# Mutating a minibinder against a Chloroflexota response regulator

Target, a response regulator transcription factor from a Chloroflexota bacterium (possibly a single domain): MNSEHSLHSESNGCVIVVDDHDDLRQMLCLALETAGFDVIEADTQLELQRRLAHCQPDAVVLDLQRSEADGLALLTRMRARQNLSMVPIVFLSGSDAEDFRYDAMCAGADWFGVRPLGMLELQNRVGELIRNGRPDATHSQIGPRRPPHILRLQPTG

Starting binder, 84 residues: PSEEEFEKEKEIFLRLQKRIARVFWTYYYPESLDEEMRKELNELVRELRKAGKLLKKGDPDWVEASKKVSKKAEDFLKKIAKLQ

Folding the sequences together gives this model.
């Protein structure tokens, strides 16, 4: 079977959802499925690596709820992968701290969402990113993003 | 199953799938459900997702799987209606 043509029949795109909370992961996946996305789930970094060996996603949603520091580390590792350099990544967090948001965006997230968020908002943001591509995926940014630096996060005007 | 029966079941299934997803954002996330109903919702979501995958594959077992999970979804939605 030619996987290229049969993988996305009647689909708005393939999304990998990485979420370490089993019940919420199912609900995120269902929400995206009702919007017409094909969804692949992973509950760990190891499972994510296994999924990526067999598919090329159109977007990734990262929602590591038990350790947000592990979420940043995973985001950084994902952006080091050649096959994910142009793939939009949505980072979900339970924290609205400006420093944490800044760190996630500098590490390569294309959208930062704070839980709880609306089902429609999630669906629309993922769809927009898939249709339009990464905001920084244009001609001006080639190669790995610079890691965040503590001085860049100082709050002073 | 006839083509007409398949399309009718597909319409019902997709409608119930959306309604159950909405229950999560209305009741589950603000923790309005007791623990037994939360467990029932979680299992229902998993069953709906499994049936949805059969639909996408064109699996011949989908119609029967959909009828089972749709009945569970309708029964659960009746319970939700009583909370209002």
């Amino acid at each position: 079977m030619n996987s290229e043509h049969s993988l996305h029949s009647e689909s708005n795109g393939c999304v990998i959802v990485v979420d370490d909370h089993d019940d919420l992961r199912q609900m995120l996946c269902l929400a995206l499925e009702t919007a017409g996305f094909d969804v692949i789930e992973a509950d760990t970094q190891l499972e994510l690596q296994r999924r990526l060996a067999h598919c090329q996603p159109d977007a990734v949603v990262l929602d590591l709820q038990r350790s947000e520091a592990d979420g940043l580390a995973l985001l950084t590792r994902m952006r080091a992968r050649q096959n994910l350099s142009m793939v939009p990544i949505v980072f979900l967090s339970g924290s609205d701290a400006e420093d944490f948001r800044y760190d996630a965006m500098c590490a390569g997230a294309d959208w930062f969402g704070v839980r709880p968020l609306g089902m429609l908002e999630l669906q629309n943001r993922v769809g927009e990113l898939i249709r339009n591509g990464r905001p920084d995926a244009t001609h001006s940014q080639i190669g790995p993003r610079r890691p965040p630096h503590i001085l860049r996060l100082q709050p002073t005007g | 199953p006839s083509e007409e029966e398949f399309e009718k079941e597909k319409e019902i299934f997709l409608r119930l799938q959306k309604r159950i997803a909405r229950v999560f954002w209305t009741y589950y996330y603000p923790e309005s459900l007791d623990e037994e109903m939360r467990k029932e919702l979680n299992e229902l979501v998993r069953e709906l997702r499994k049936a949805g995958k059969l639909l996408k594959k064109g699996d011949p077992d989908w119609v029967e799987a959909s009828k089972k999970v749709s009945k569970k979804a309708e029964d659960f939605l009746k319970k939700i209606a009583k909370l209002q």

The site centred on the target helix spanning D22 to T34, where nonpolar L24, M27 and L30 lay among acidic and polar residues. It extended to the loop around target P116 on one side and to the strand residues D38 and E41 on the other. The binder met it mainly with helices 1 and 2. All structures and binding effects described here were computed, not measured.

Mutations always refer to the binder. Each mutant was made from the running best, initially the starting design, and compared with it.

## The helix face and its acidic border

Q17H/K56Y changed binder Q17, which lay against target L30 and T34, and K56, which formed a salt bridge with target D38. The mutant was predicted to bind far worse. H17 kept the glutamine's partners, but Y56 moved to target H8 and the binder shifted. Losing the charge pair may have contributed, as tyrosine cannot replace it.

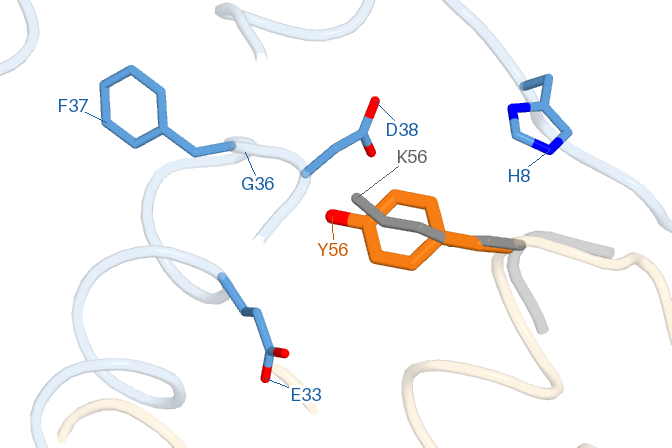
K56Y near target H8, E33 and D38, with the old side chain gray, the new one orange and target residues blue. In every panel, a dashed line is a polar contact in that particular model; the text follows the consensus of the predictions, so the two can differ.

In Y29L/R49H, the original tyrosine touched target L24 and P116. The arginine hydrogen-bonded to target Q26, lay along C29 and L30, and formed salt bridges with E33 and E41. The predicted loss was large, and no reliable binding arrangement emerged. Histidine is shorter than arginine and mostly neutral, so it probably could not sustain that network.

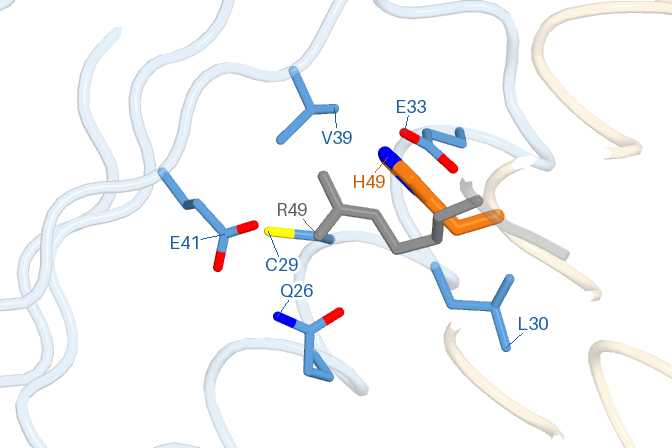
R49H beside target Q26, C29, L30, E33 and E41.

I20V/R46N/R49H replaced R49 again, along with I20, which grazed target L30, and R46, which paired with target D23 and touched Q26. The modelled interface deteriorated sharply. Once more the binder could not be placed with confidence, casting suspicion on the shared R49H, although it was never tested alone.

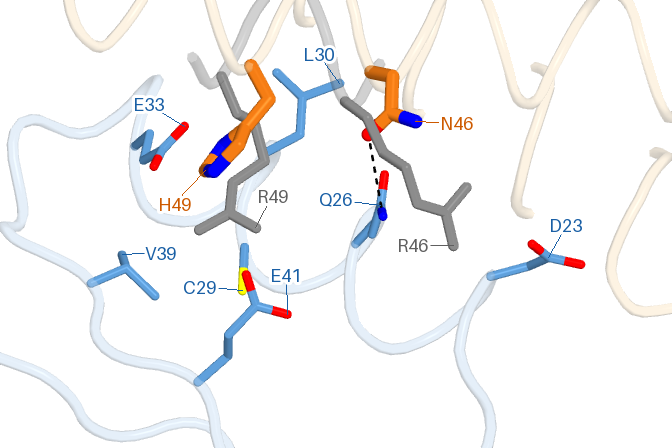
R49H and R46N with target D23, Q26, E33 and E41.

K10A/Y29W/K56Y altered K10, which had no lasting target contact, Y29 by target L24 and P116, and the K56 bridge to target D38. Binding was predicted to be worse. The binder shifted, W29 lay against target R115 and P116, and Y56 only brushed target S9. The bulkier ring, the missing charge or both could have been responsible.

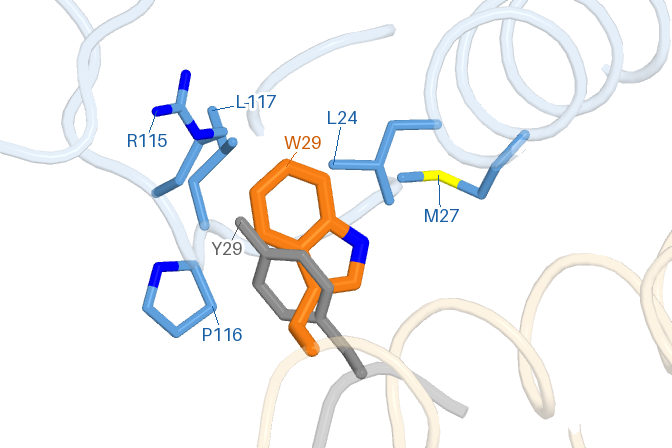
Y29W among target L24, M27, R115 and P116.

## Around target M27 and D23

R22I/F24L changed R22, which made no stable contact, and F24, which rested on target L24 and M27. This brought a predicted gain, and the mutant became the running best. Binder L24 kept the contact with target M27, while I22 just reached target M119. Binder W25 and Y29 now also touched target M27, with W25 hydrogen-bonding to its backbone, though binder V45 lost contact with it. The smaller leucine may have let the neighbouring rings settle closer, but neither mutation was tested separately.

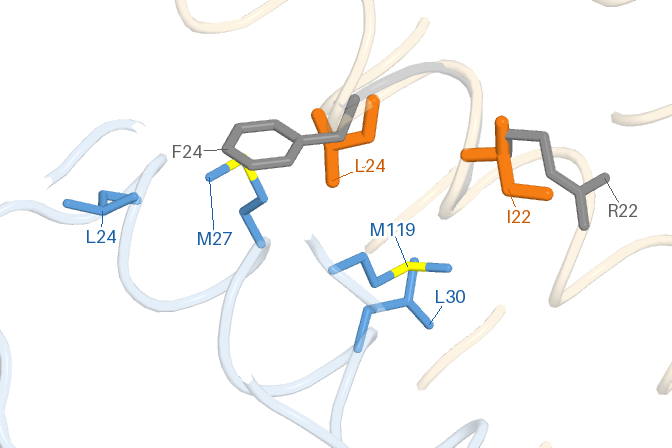
F24L and R22I with target L24, M27, L30 and M119.

L14E/R46K involved L14, without a steady partner, and R46, which touched target D23 and Q26. Predicted binding stayed about the same, so the running best was retained. E14 made no stable contact either. K46 stayed against target Q26 and paired with D22 instead, apparently trading one acid for its neighbour at little cost.

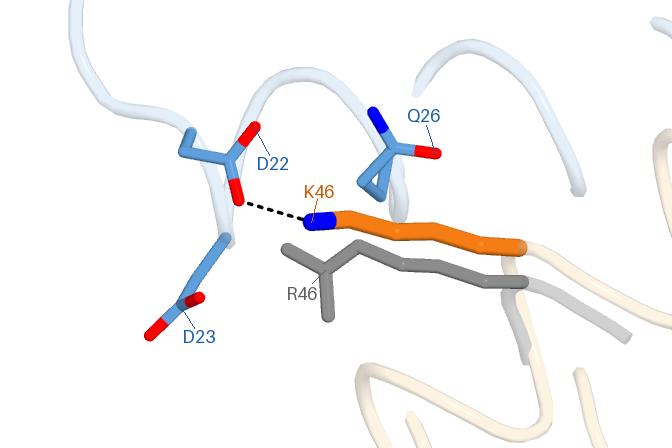
R46K beside target D22, D23 and Q26.

Q17N/K18L/L24K altered binder Q17 on target L30 and T34, K18 at the edge of T34, and binder L24 on target M27. A large predicted loss followed. N17 hydrogen-bonded to target T34, L18 reached L120, and K24 lay against D23 and M27. The binder shifted, and its W25 lost target A31 and the bond to the M27 backbone. Placing a charge against the nonpolar methionine was one plausible cause.

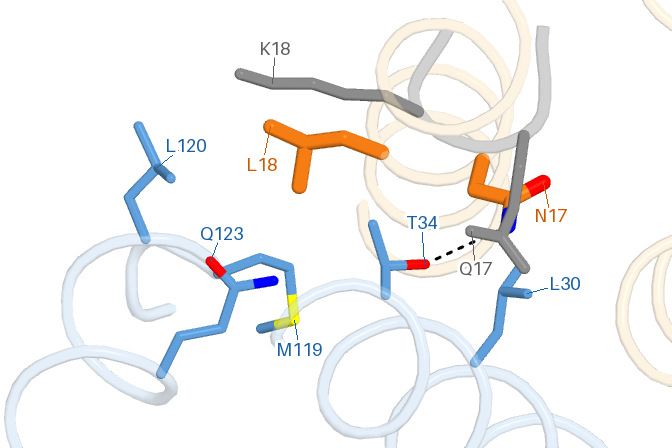
Q17N and K18L near target L30, T34, M119 and L120.

## The rim of the site

E3L/N42H/G58M changed E3, which touched target H5, N42, which hydrogen-bonded to target D23, and G58, which skimmed target L7. The modelled interface was essentially as good as before. L3 had no steady partner, H42 touched target D23 without the hydrogen bond, and M58 reached target H8. These peripheral contacts seemed to matter little, unless their effects cancelled.

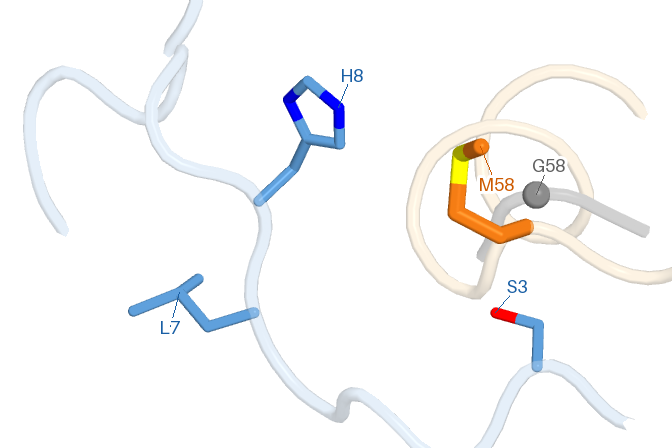
G58M near target S3, L7 and H8.

E3D/R46G shortened E3, next to target H5, and removed the R46 side chain that bridged to target D23. Little change in binding was predicted. D3 lost its contact and G46 only grazed target Q26, which now hydrogen-bonded with binder N42 through a backbone contact instead of with R49. The R46 salt bridge therefore looked dispensable, perhaps because water competes well for exposed charges.

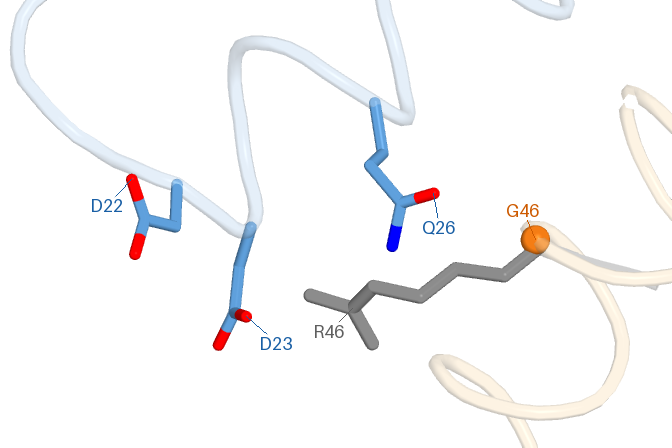
R46G beside target D22, D23 and Q26.

K18Q/I22L/K53I replaced residues in light contact with target T34, M119 and E33, respectively. The mutant was predicted to bind worse. Q18 hydrogen-bonded to the target M119 backbone, L22 met P116, and I53 remained barely in reach of E33. The binder shifted, parting its A21 from target L30 and its W25 from target M27, so the new loop contacts may have come at the expense of central packing.

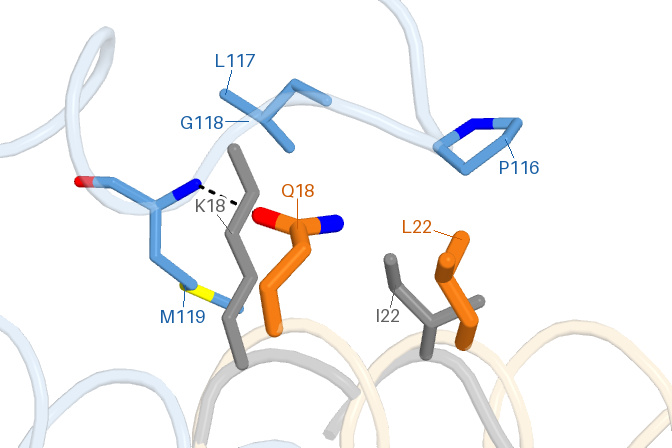
K18Q and I22L by target P116 to M119, with the old binder laid onto the new pose.

K56E/G58I changed G58, near target L7, and K56, which in the running best bonded to both target D38 and the G36 backbone. Here the modelled interface deteriorated greatly. Neither new residue held a contact, and binder W25 lost its bond to target M27. Repulsion between E56 and target D38 was the likely reason, especially as methionine had been tolerated at 58, though a cost from isoleucine could not be excluded.

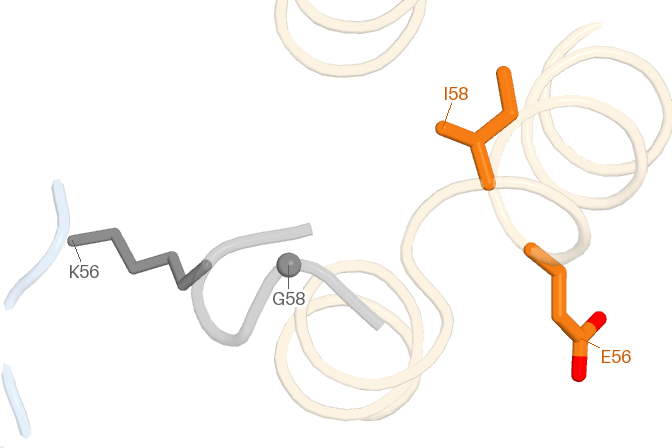
K56E and G58I, with the old binder laid onto the new pose and no target residue close enough to draw.

E3L/F6R replaced the binder residues touching target H5 and L7. There was no appreciable predicted gain or loss. Neither L3 nor R6 engaged the target steadily, suggesting that contacts between the chains' N-terminal ends contributed little.

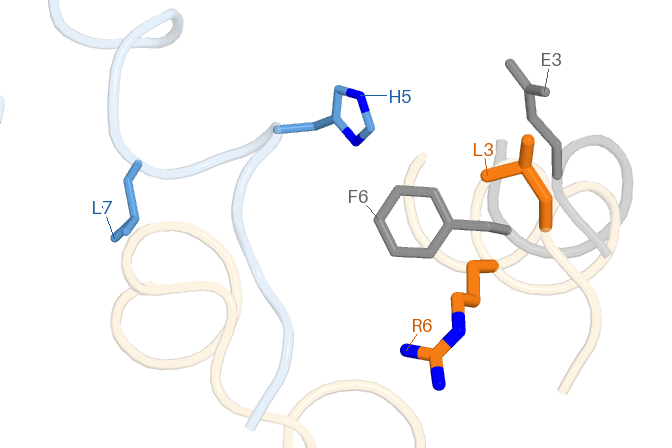
E3L and F6R near target H5 and L7.

## The aromatic cluster and its neighbours

W25L/Y28I/K53N exchanged aromatic residues for aliphatic ones and changed K53, which grazed target E33. Besides its backbone bond, binder W25 had touched target M27, L28, A31, L117 to M119, and L122, while Y28 covered target D23, L24 and M27. Predicted binding was far worse. The binder shifted, with L25 reaching only target G118 to L120, I28 scarcely engaged and N53 free. Leucine probably could not span the space between helix and loop, and it lacks tryptophan's hydrogen-bond donor.

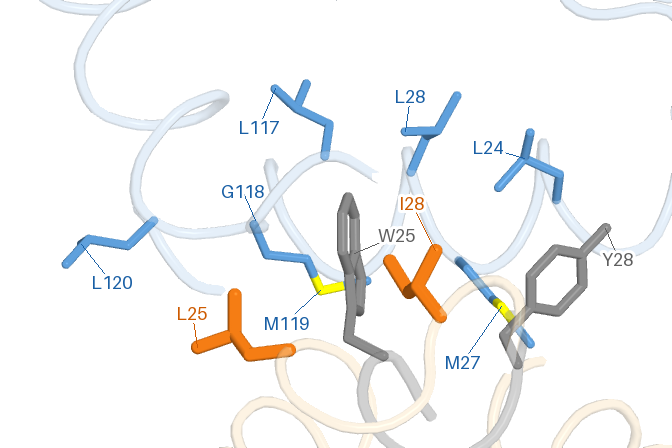
W25L and Y28I with target L24, M27, L28 and L117 to L120.

Q17M/Y29L/R49W altered Q17 on target L30 and T34, Y29 on target M27 and P116, and R49 with its bridges to target E33 and E41. The result was a large predicted loss, with no dependable placement of the binder. Tryptophan offers bulk but no charge for the glutamates, consistent with the R49H mutants, although Y29L had also appeared in one of those.

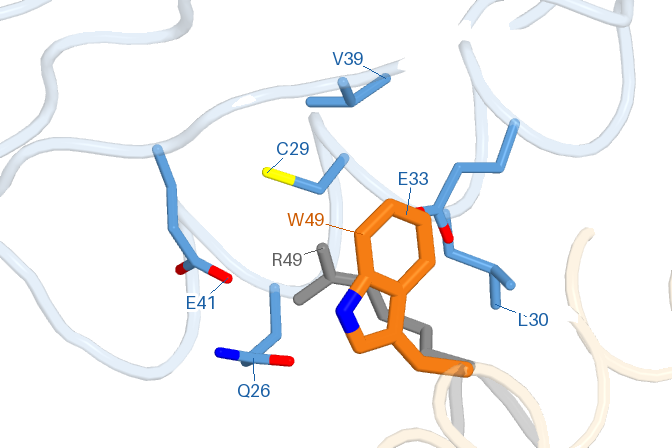
R49W near target Q26, E33 and E41, with the mutant laid onto the earlier design's pose.

Q17N/W25Y/Y28M changed Q17 on target L30 and T34, W25 between the target helix and loop, and Y28 over target D23, L24 and M27. This mutant was predicted to bind much worse. N17 kept only target T34, and M28 kept L24 and M27. Y25 lay along target P116 to M119 and bonded to the L117 backbone, but lost the M27 helix. Like leucine, tyrosine seemed unable to hold both sides of the pocket.

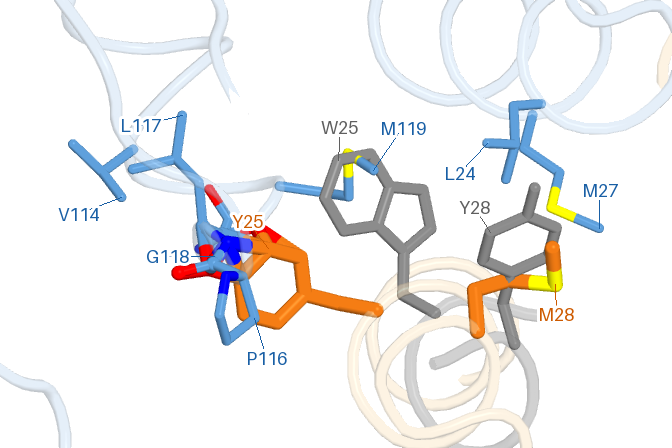
W25Y and Y28M with target L24, M27 and P116 to M119.

## The patches at target D38 and D23

E3H/Y28L/K56L replaced E3 by target H5, Y28 on target D23, L24 and M27, and K56 at target G36 and D38. The modelled interface deteriorated severely. H3 had no stable partner, L28 only brushed target D23, and L56 touched D38 without any charge to offer. Since position 3 had tolerated other changes, the lost ring and salt bridge were the likelier causes.

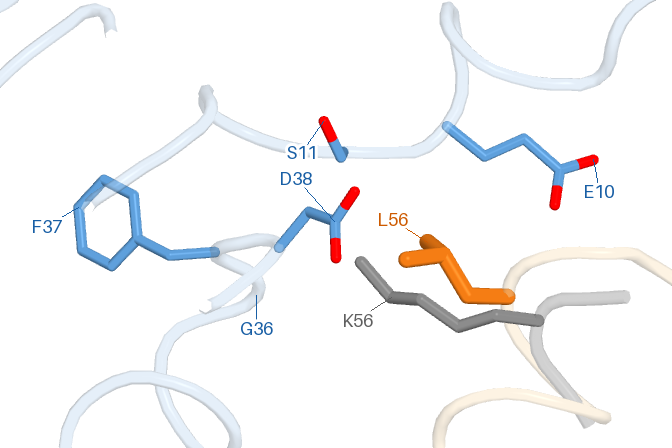
K56L near target G36, F37 and D38.

K18Q/R46T/K56I changed K18 near target T34, R46 on target D23 and Q26, and K56 at target G36 and D38. A predicted loss resulted, and the binder adopted a different orientation. Q18 bonded to the backbone of target L117 and M119, T46 grazed Q26, and I56 moved to E33. Glycine had been tolerated at 46, which pointed more toward K56I or K18Q.

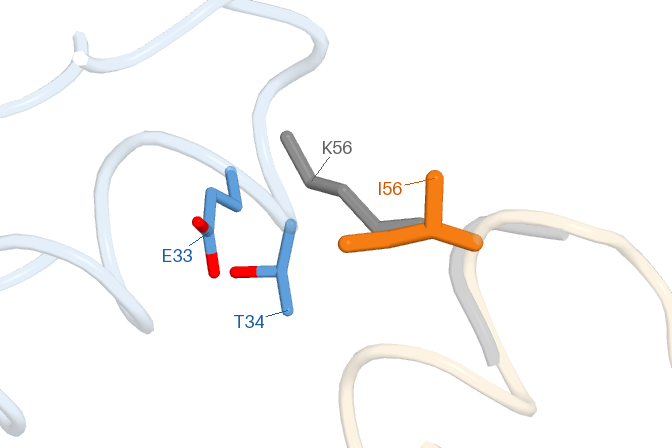
K56I near target E33 and T34, with the old binder laid onto the new pose.

Q17R/N42R/K56R placed arginines where Q17 had touched target L30 and T34, N42 had hydrogen-bonded to target D23, and K56 had bound target G36 and D38. The modelled interface improved, making this the running best. R17 lay against target L30 and E33 and hydrogen-bonded to the E33 backbone. R42 took over the salt bridge to target D23 from binder R46, and R56 kept the bridge to D38 while packing against it. Long, positive side chains plausibly suited this acidic surface, though their individual contributions were not separated.

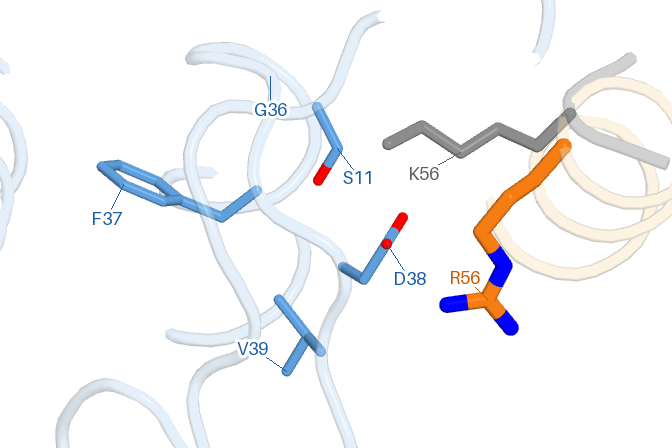
K56R beside target G36, F37, D38 and V39.

## The resulting design and the target's preferences

The best design overall carried Q17R/R22I/F24L/N42R/K56R. It was predicted to bind far better than the starting design, with a confidently modelled interface.

Final binder: PSEEEFEKEKEIFLRLRKRIAIVLWTYYYPESLDEEMRKELRELVRELRKAGKLLRKGDPDWVEASKKVSKKAEDFLKKIAKLQ

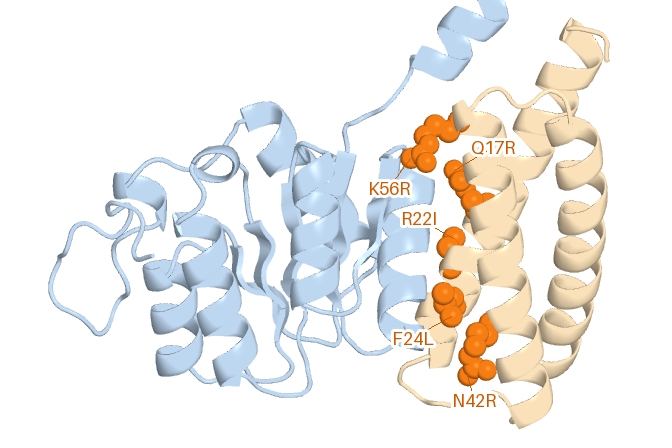
The final complex, with the target pale blue, the binder pale orange and side chains that differ from the start as orange spheres.

The predictions favored a nonpolar centre bordered by positive charge, although every mutant combined changes, so single-position preferences remain inferences. At the centre, they favored binder W25 spanning the target's M27 helix and L117 to M119 stretch, with tyrosines at 28 and 29 and leucine at 24 around target M27. Binder A21 and V45 covered target L30.

At the border, they favored arginine at binder position 49 for target E33 and E41, and lysine or arginine at 56 for target D38. Arginines at 17 and 42 fitted beside target E33 and D23. Binder positions 3, 6, 14 and 46 appeared permissive.

The changes to avoid, by these predictions, were smaller side chains at 25, 28 or 29, lysine at 24, and loss of positive charge at 49 or 56. New contacts with the target loop did not compensate when the binder's hold on the central helix loosened.